Target sequence: MDIIHNSFFDVVQKSISKTPHDSIMPLKRGYLSRISMVGAHNDVFLLFNKAFLRIFCVDFLGEENPSEQALEDMAKELANLVVGRAKVMTQELGKHFNISTPEYLGHRLIKNYDHGLHFRLKQGRCSIYMRRVH

Starting binder sequence: MSPRRRRLRREAAGRLESLLQWDLEEVSPDAEIFLRALRFVFGGVPRRGRRVLERIRVDRDGRIRRDPELLREIIELLREVERQ

Modelled complex:
């Protein structure tokens, strides 16, 4: 979780020149992406509200009024960037895992969120949950 | 074009250049978002931008195919947009 936390901060800072804040409030509903840490037996779930994804669509793509498809694609790309950056950081520590292609799971309520990382960026919210596979 | 949109274009160009400096071989960008970002930024260099975008290839996983020579050209155009 510490590597994922640091990766998330790094991705947001590099992508849109903004610094997110830690939060104690879990996001319960939103745009949900999954990406697997292959060989490390973990799935990573990233859940975003619309406001979070819109910040990225505006600042990264120049899209003031993103379509639903653009929001879904952004949720997948952010999962790719966050876990991909974590892979690079882990490799610098002498460990290795592969990542899957990210999968968009829908705008939905997440039920298992008693453990994870939670973030705020203005009105944007993101929660990252990690679940062991097996 | 508004001054705000021109500033966003220059800033996005710098951000894309920084992202391309990471070791992205392991995490190649999703083509849809990356191509949209490039199209936005290359609005400042439309003729050269279009020629470069037409050469980008996408693999079956929806990730941009690695091409070091094309990457150098992309970075050069990004730097040109940053200077505008």
């Amino acid at each position: 979780m510490d590597i994922i936390h640091n990766s998330f901060f790094d991705v947001v800072q590099k992508s849109i020149s903004k610094t997110p804040h830690d939060s104690i409030m879990p996001l319960k509903r939103g745009y949900l992406s999954r990406i697997s840490m292959v060989g490390a037996h973990n799935d990573v779930f990233l859940l975003f509200n619309k406001a979070f994804l819109r910040i990225f669509c505006v600042d990264f793509l120049g899209e003031e009024n993103p379509s639903e498809q653009a929001l879904e694609d952004m949720a997948k790309e952010l999962a790719n960037l966050v876990v991909g950056r974590a892979k690079v950081m882990t490799q610098e520590l002498g460990k290795h895992f592969n990542i899957s292609t990210p999968e968009y799971l829908g705008h939905r309520l997440i039920k298992n969120y008693d453990h994870g990382l939670h973030f705020r960026l203005k009105q944007g919210r993101c929660s990252i949950y990690m679940r062991r596979v097996h | 074009m508004s001054p705000r949109r021109r500033r966003l274009r220059r800033e996005a160009a710098g951000r894309l250049e920084s992202l391309l400096q990471w070791d992205l071989e392991e995490v190649s960008p999703d083509a849809e978002i990356f191509l949209r970002a490039l199209r936005f930024v290359f609005g400042g260099v439309p003729r050269r931008g279009r020629r470069v975008l037409e050469r980008i290839r996408v693999d079956r996983d929806g990730r941009i195919r690695r091409d070091p020579e094309l990457l150098r050209e992309i970075i050069e155009l990004l730097r040109e947009v940053e200077r505008q």

The target is a chemotaxis phosphatase CheX-like domain-containing protein from Helicobacter, and the binder is an 84-residue minibinder. The site is mostly helical, with some strand and loop residues. It mixes hydrophobic side chains (Phe60, Leu61, Leu81, Val88) with acidic ones (Asp59, Glu63, Glu64, Asp73, Glu77) and basic ones (Lys14, Lys76, Arg85). All structures and binding effects here are computed, and only experiments could confirm them.

Every mutation is made in the binder, and each mutant is compared with the template, the best design so far. The first template is the starting binder, which cannot be placed reliably on the target.

## Val27Glu

Q: What happens when the loop mutation Val27Glu replaces a small hydrophobic side chain with an acid?

A: Predicted affinity decreases. Neither design has a dependable position on the target, so there are no contacts to explain the difference.

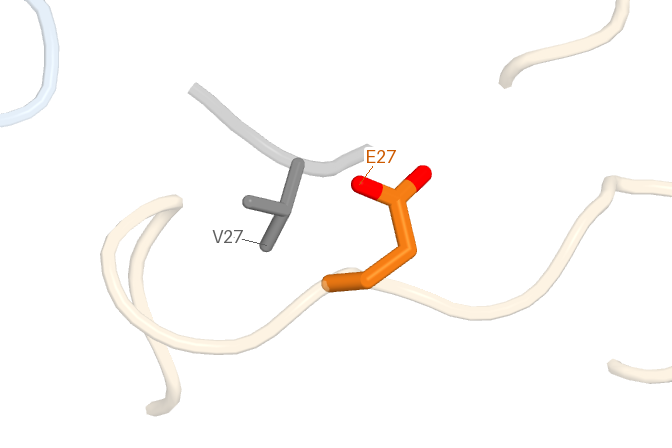
Val27Glu, with the old binder laid onto the new pose, the old side chain gray and the new one orange; target residues, blue in these close-ups, are too distant to appear here. Throughout, dashed lines are the polar contacts of just the one model drawn; the text follows the consensus of the predictions, so the two can differ.

## Asp30Trp

Q: How does Asp30Trp, a change from acidic to aromatic in the same loop, affect the complex?

A: It is predicted to stabilize the complex greatly, and this mutant becomes the template. The previously unplaced binder now has a defined position. Trp30 lies against target Lys76, Glu77, Thr101 and Pro102, and its backbone hydrogen-bonds to Glu77. The broad indole ring probably anchors the loop, and removing a negative charge beside Glu77 may also help.

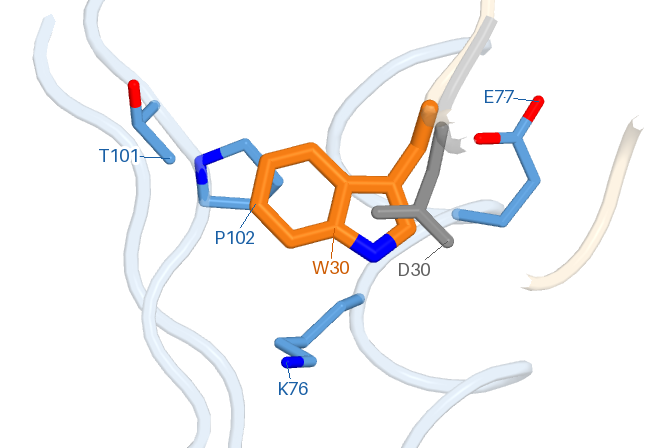
Asp30Trp with target Lys76, Glu77, Thr101 and Pro102.

## Pro29Phe

Q: What does a second aromatic residue next door, Pro29Phe, do?

A: The mutant is expected to be a far weaker binder. Pro29 only grazes target Glu77 and Asn80, yet with Phe29 the binder loses its reliable placement. Proline may hold the loop in shape, or the larger ring may not fit.

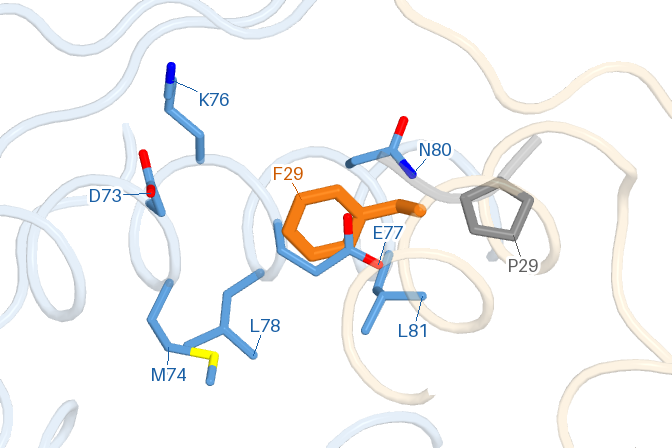
Pro29Phe laid onto the earlier design's pose, with target residues including Glu77, Asn80 and Leu81.

## Arg63Asn

Q: In another binder loop, how does the shorter, neutral side chain of Arg63Asn fare?

A: Predicted affinity decreases sharply. Arg63 hydrogen-bonds to target Asn80 and the backbone of Ser100, whereas Asn63 makes no lasting contact, probably for lack of reach. Elsewhere, binder Arg36 gains contact with target Ala70, while binder Arg15 stops resting against target Asp59.

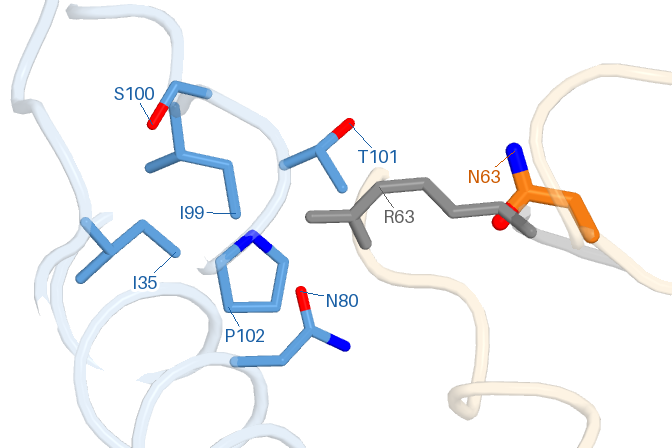
Arg63Asn with target residues including Asn80, Ile99 and Ser100.

## Asp23Gln

Q: What follows when Asp23Gln trades a loop acid for a longer, neutral amide?

A: The mutant is predicted to bind more tightly and becomes the template. Asp23 only brushes target Val88, but Gln23 hydrogen-bonds to the backbone of target Leu81. Binder Arg15 also gains a salt bridge to target Asp59. Unlike aspartate, glutamine can donate a side-chain hydrogen bond, which may account for part of the gain.

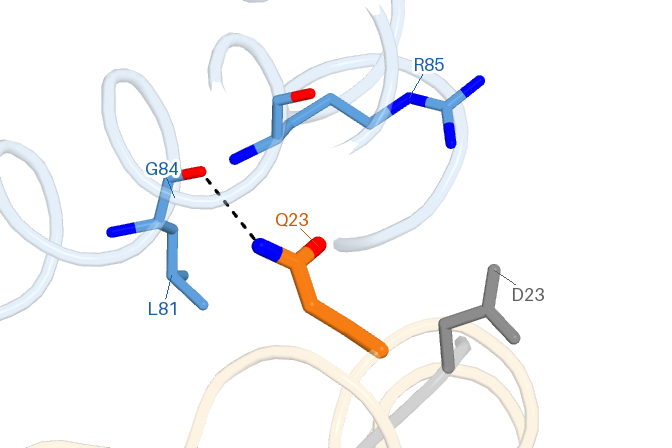
Asp23Gln, with the old binder laid onto the new pose, beside target Leu81, Gly84 and Arg85.

## Glu26Ile

Q: Glu26Ile makes another acidic loop position hydrophobic. What is the effect?

A: This mutant is inferior by the score. Both side chains rest against target Val88, so the contacts do not explain the loss. A hydrophobic neighbor on the target does not by itself make a hydrophobic replacement favorable.

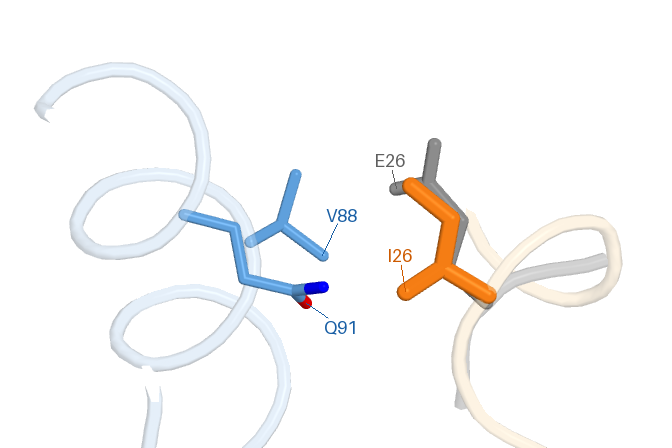
Glu26Ile with target Val88 and Gln91.

## Arg63Lys

Q: How does Arg63Lys, which keeps this loop position positive, compare with the template?

A: It is predicted to bind much more weakly. Lys63 retains the hydrogen bond to target Asn80 but loses arginine's contact with Ile99 and its bond to the Ser100 backbone. Charge alone seems insufficient, perhaps because arginine's flat, branched tip can engage several partners at once.

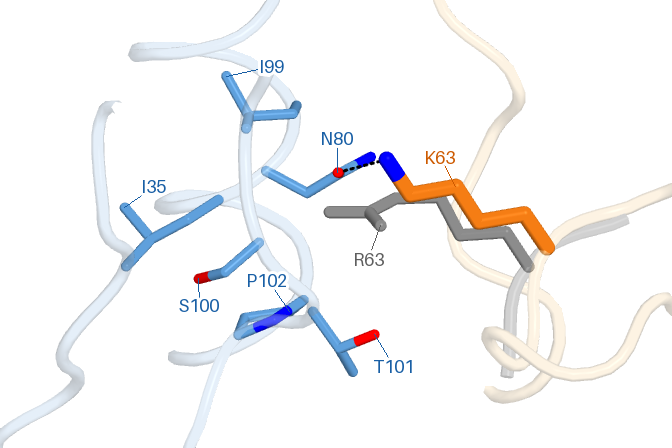
Arg63Lys with target residues including Asn80, Ile99 and Ser100.

## Val27Trp

Q: What does enlarging a hydrophobic loop residue through Val27Trp do?

A: The mutation is predicted to destabilize the complex. Val27 sits against target Gly84, and Trp27 keeps that contact while also reaching Leu81. The added contact brings no net benefit, possibly because so large a ring strains the loop's fit against the target helix.

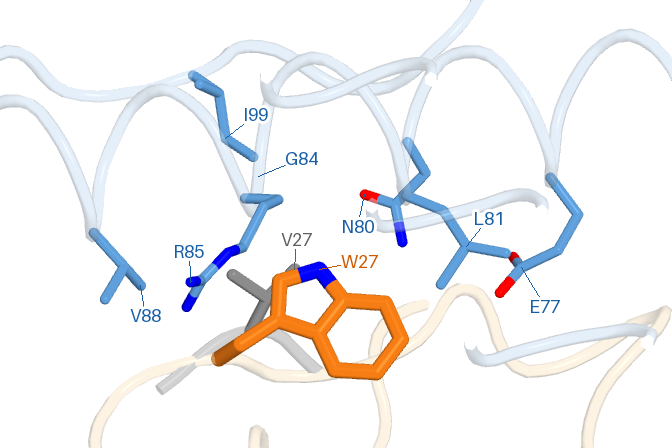
Val27Trp with target residues including Leu81, Gly84 and Val88.

## Ala37Val

Q: In the binder's second helix, how much does Ala37Val matter?

A: Predicted affinity decreases greatly. Ala37 lightly touches target Phe60 and Leu61, while the Val37 mutant has no trustworthy placement. Valine's branched side chain may crowd a tight space, and it also favors helices less than alanine does.

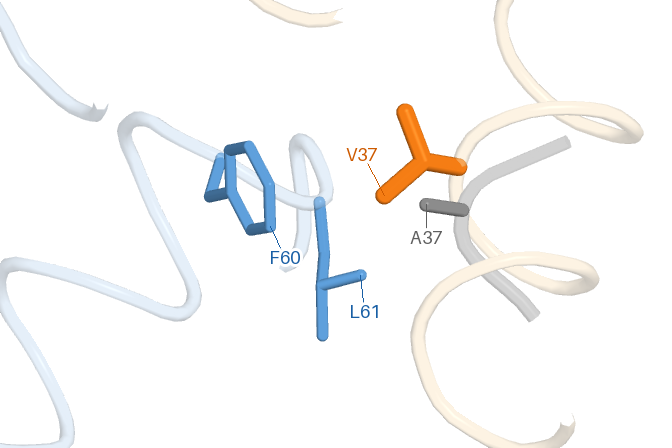
Ala37Val with target Phe60 and Leu61.

## Arg63Val

Q: What happens when Arg63Val puts a compact hydrophobic residue in this loop?

A: The mutant is far inferior by the score. Arginine's contacts with target Asn80, Ile99 and Ser100 give way to a glancing touch on Thr101. Binder Gln23 settles against target Leu81, but binder Arg15 loses its salt bridge to target Asp59. Together, the three replacements suggest that position 63 needs both arginine's reach and its multiple hydrogen-bond donors.

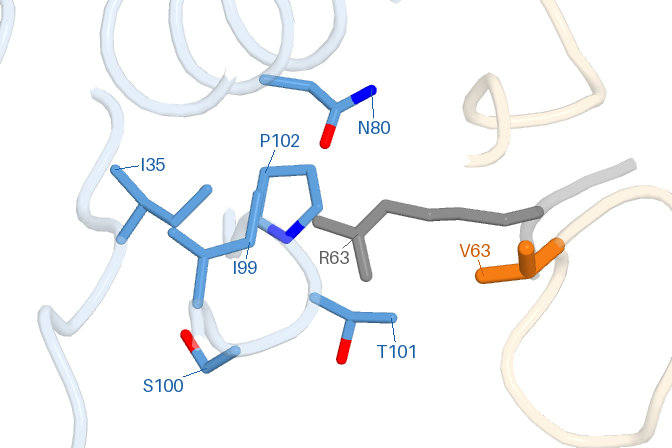
Arg63Val with target residues including Asn80, Ser100 and Thr101.

## Gln23Arg

Q: How does adding a positive charge to the loop with Gln23Arg affect binding?

A: Predicted affinity is essentially unchanged, and the template keeps Gln23. Arg23 lies against target Leu81 instead of hydrogen-bonding to its backbone. That bond therefore seems replaceable, and the earlier gain here may owe something to removing aspartate.

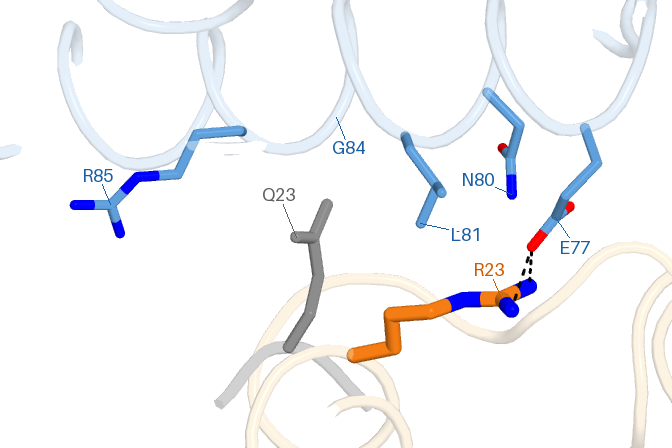
Gln23Arg with target residues including Leu81, Gly84 and Arg85.

## Trp22Glu and Gln23Leu

Q: Where the first helix meets the loop, what do Trp22Glu and Gln23Leu do together?

A: The double mutant is expected to be a weaker binder. Trp22 spans target Asp10, Val11, Lys14 and Arg85, of which Glu22 keeps only Lys14. Leu23 loses the hydrogen bond to target Leu81 and merely skims that residue, although binder Ala37 gains contact with target Phe60. Losing the broad ring is a plausible cause, but the two mutations' effects cannot be separated.

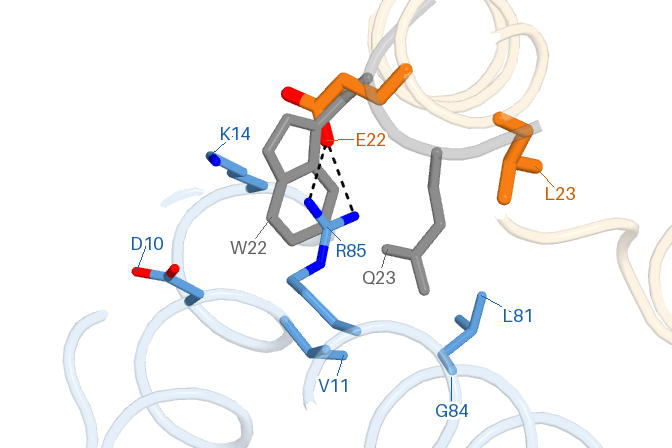
Trp22Glu and Gln23Leu with target Asp10, Val11, Lys14, Leu81, Gly84 and Arg85.

## Glu26Asp

Q: What if Glu26Asp shortens this loop side chain while keeping its charge?

A: The mutant is predicted to bind more weakly. Asp26 still meets target Val88, so again the contacts offer no explanation. Since isoleucine also falls short, glutamate's combination of length and polarity may matter.

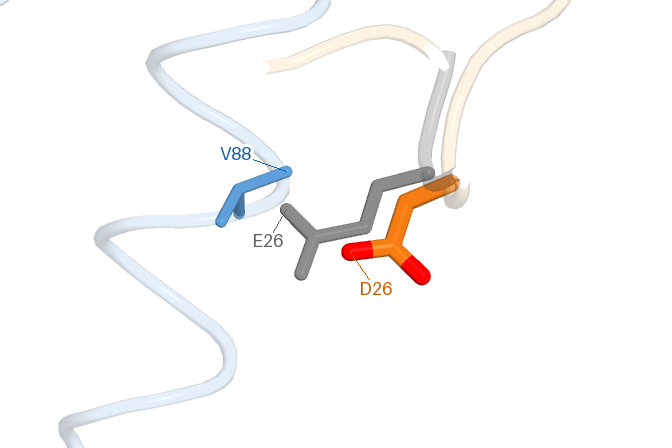
Glu26Asp with target Val88.

## Arg15Glu

Q: How does the complex respond to Arg15Glu, a charge reversal in the first helix?

A: The reversal is predicted to destabilize it severely. Arg15 lies against target Ser15, Ile16, Asp59 and Phe60, forming a salt bridge with Asp59 and a hydrogen bond to its backbone. Glu15 keeps only the Ser15 and Ile16 contacts and puts a negative charge near Asp59. Pairing with that acid apparently outweighs arginine's proximity to the target's positive Lys18.

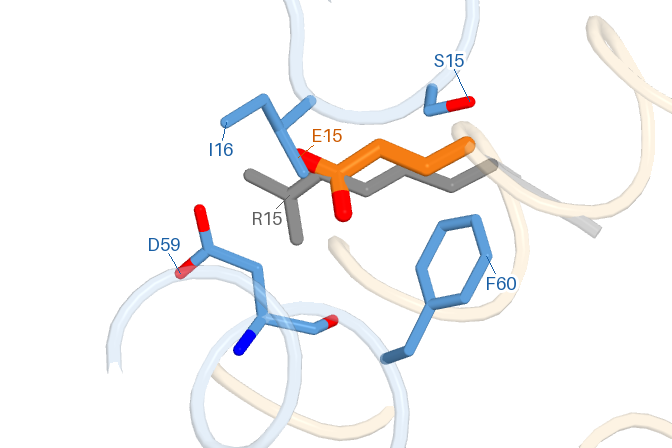
Arg15Glu with target Ser15, Ile16, Asp59 and Phe60.

## Arg4Ile

Q: Near the start of the first helix, what is the effect of Arg4Ile?

A: Predicted affinity decreases steeply. Arg4 forms a salt bridge with target Glu64, whereas Ile4 finds no consistent partner. New contact between binder Gln23 and target Leu81 does not compensate, suggesting that this charge pair matters even so close to the chain's end.

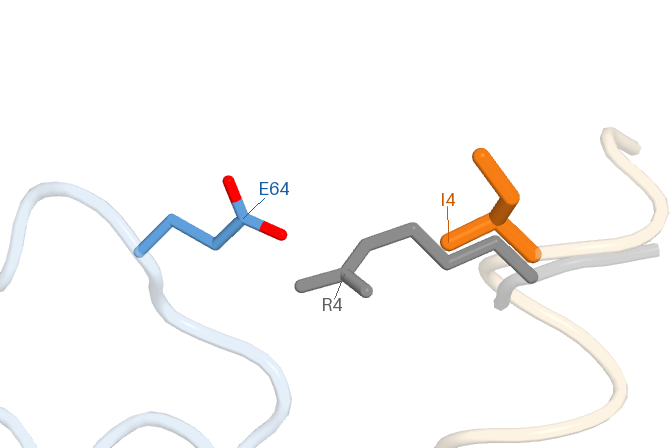
Arg4Ile with target Glu64.

## Trp30Asp and Ile33Val

Q: What results from combining the loop reversion Trp30Asp with Ile33Val in the second helix?

A: This mutant is predicted to bind far more weakly. Asp30 keeps the backbone hydrogen bond to target Glu77 but loses the ring's packing and brings like charges together. Val33 retains isoleucine's contacts with target Asp73, Met74 and Glu77 and adds Phe60.

Elsewhere, binder Arg36 gains a salt bridge to target Asp73, binder Ala12 parts from target Phe60, and binder Arg15 loses its packing and salt bridge with target Asp59. The earlier Asp30Trp result points to the reversion as the likely main cause, though Ile33Val is not tested alone.

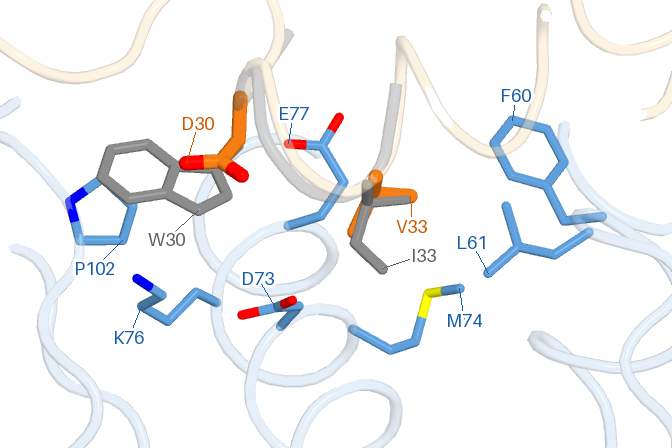
Trp30Asp and Ile33Val with target residues including Phe60, Asp73, Met74, Lys76 and Glu77.

## Leu24Phe and Leu53Ile

Q: How do two hydrophobic swaps, Leu24Phe in the loop and Leu53Ile in the third helix, fare together?

A: Predicted affinity increases, and both mutations enter the template. Neither position makes persistent contact with the target before or after. They may improve the binder's own packing or loop shape, but the contacts do not show why, and neither mutation can be credited alone.

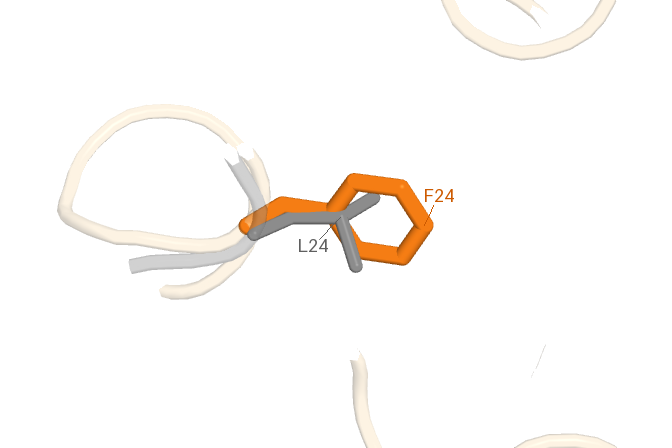
Leu24Phe, with no target residue near enough to be drawn.

## Phe40Tyr

Q: What does adding a hydroxyl group in the second helix through Phe40Tyr change?

A: The mutant is about level by the score, so Phe40 stays. Both rings lie against target Leu61 and Gly62, and tyrosine also reaches Phe60. Binder Leu19 trades target Ser15 for Leu81, while binder Arg5 loses its hydrogen bond to the backbone of target Gly62. These gains and losses may cancel.

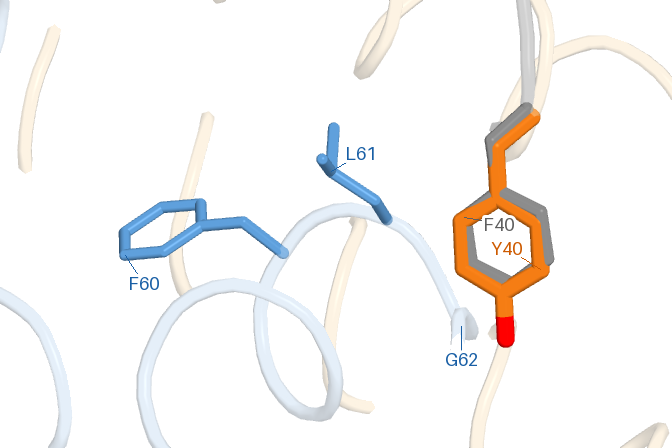
Phe40Tyr with target Phe60, Leu61 and Gly62.

## Arg36Pro

Q: One turn earlier in that helix, what does Arg36Pro do?

A: The mutant is expected to be a much weaker binder. Arg36 rests against target Leu61 and Ala70 and forms a salt bridge with target Glu63, whereas Pro36 only grazes Leu61. Binder Asp61 also loses its backbone hydrogen bond to target Thr101. Besides removing the charge pair, proline may distort the helix because it lacks a backbone amide hydrogen.

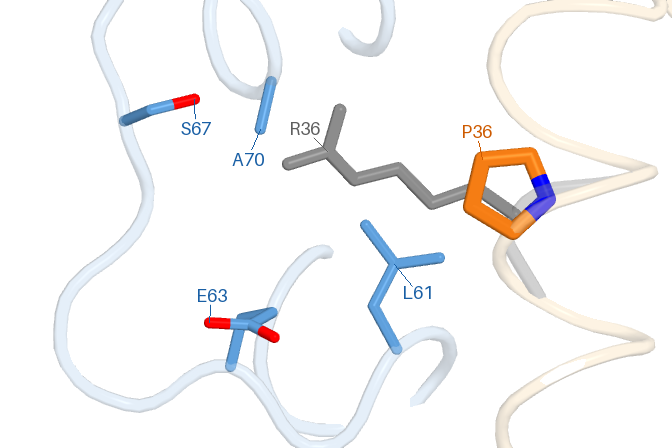
Arg36Pro with target Leu61, Glu63, Ser67 and Ala70.

## What the predictions favor

The best design carries Asp23Gln, Leu24Phe, Asp30Trp and Leu53Ile. It is predicted to bind far more tightly than the starting binder, with a confidently modelled interface.

Final binder sequence: MSPRRRRLRREAAGRLESLLQWQFEEVSPWAEIFLRALRFVFGGVPRRGRRVIERIRVDRDGRIRRDPELLREIIELLREVERQ

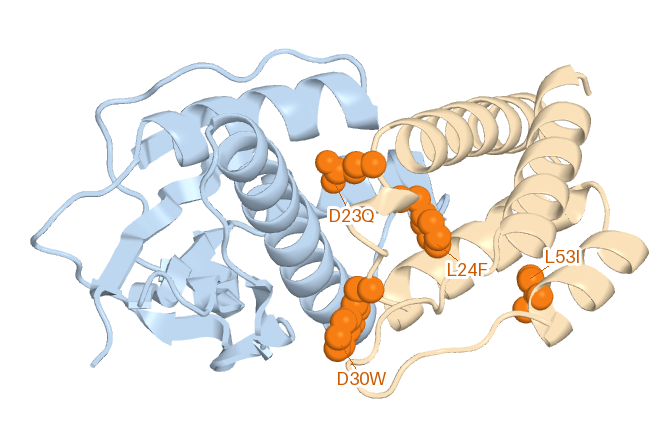
The whole final complex, with the target pale blue, the binder pale orange and the side chains that differ from the start shown as orange spheres.

The predictions favor a binder with tryptophan at position 30, lying across target Lys76, Glu77, Thr101 and Pro102. They also favor arginine at binder positions 4, 15 and 36, paired with target Glu64, Asp59 and Glu63, respectively. Binder position 63 calls for arginine to link target Asn80 with the strand at Ile99 and Ser100, and even lysine is a poor substitute.

Around these anchors, the preferred binder keeps Pro29, the small side chains of Val27 and Ala37, and glutamate at 26. Trp22 is probably worth retaining, as is the pair Phe24 and Ile53, although that evidence comes from double mutants. There is some freedom at position 23, which accepts glutamine or arginine, and at 40, which accepts phenylalanine or tyrosine. The predictions argue against acids at binder positions 15, 23 and 30, extra bulk at 27, 29 and 37, and proline at 36 in the second helix.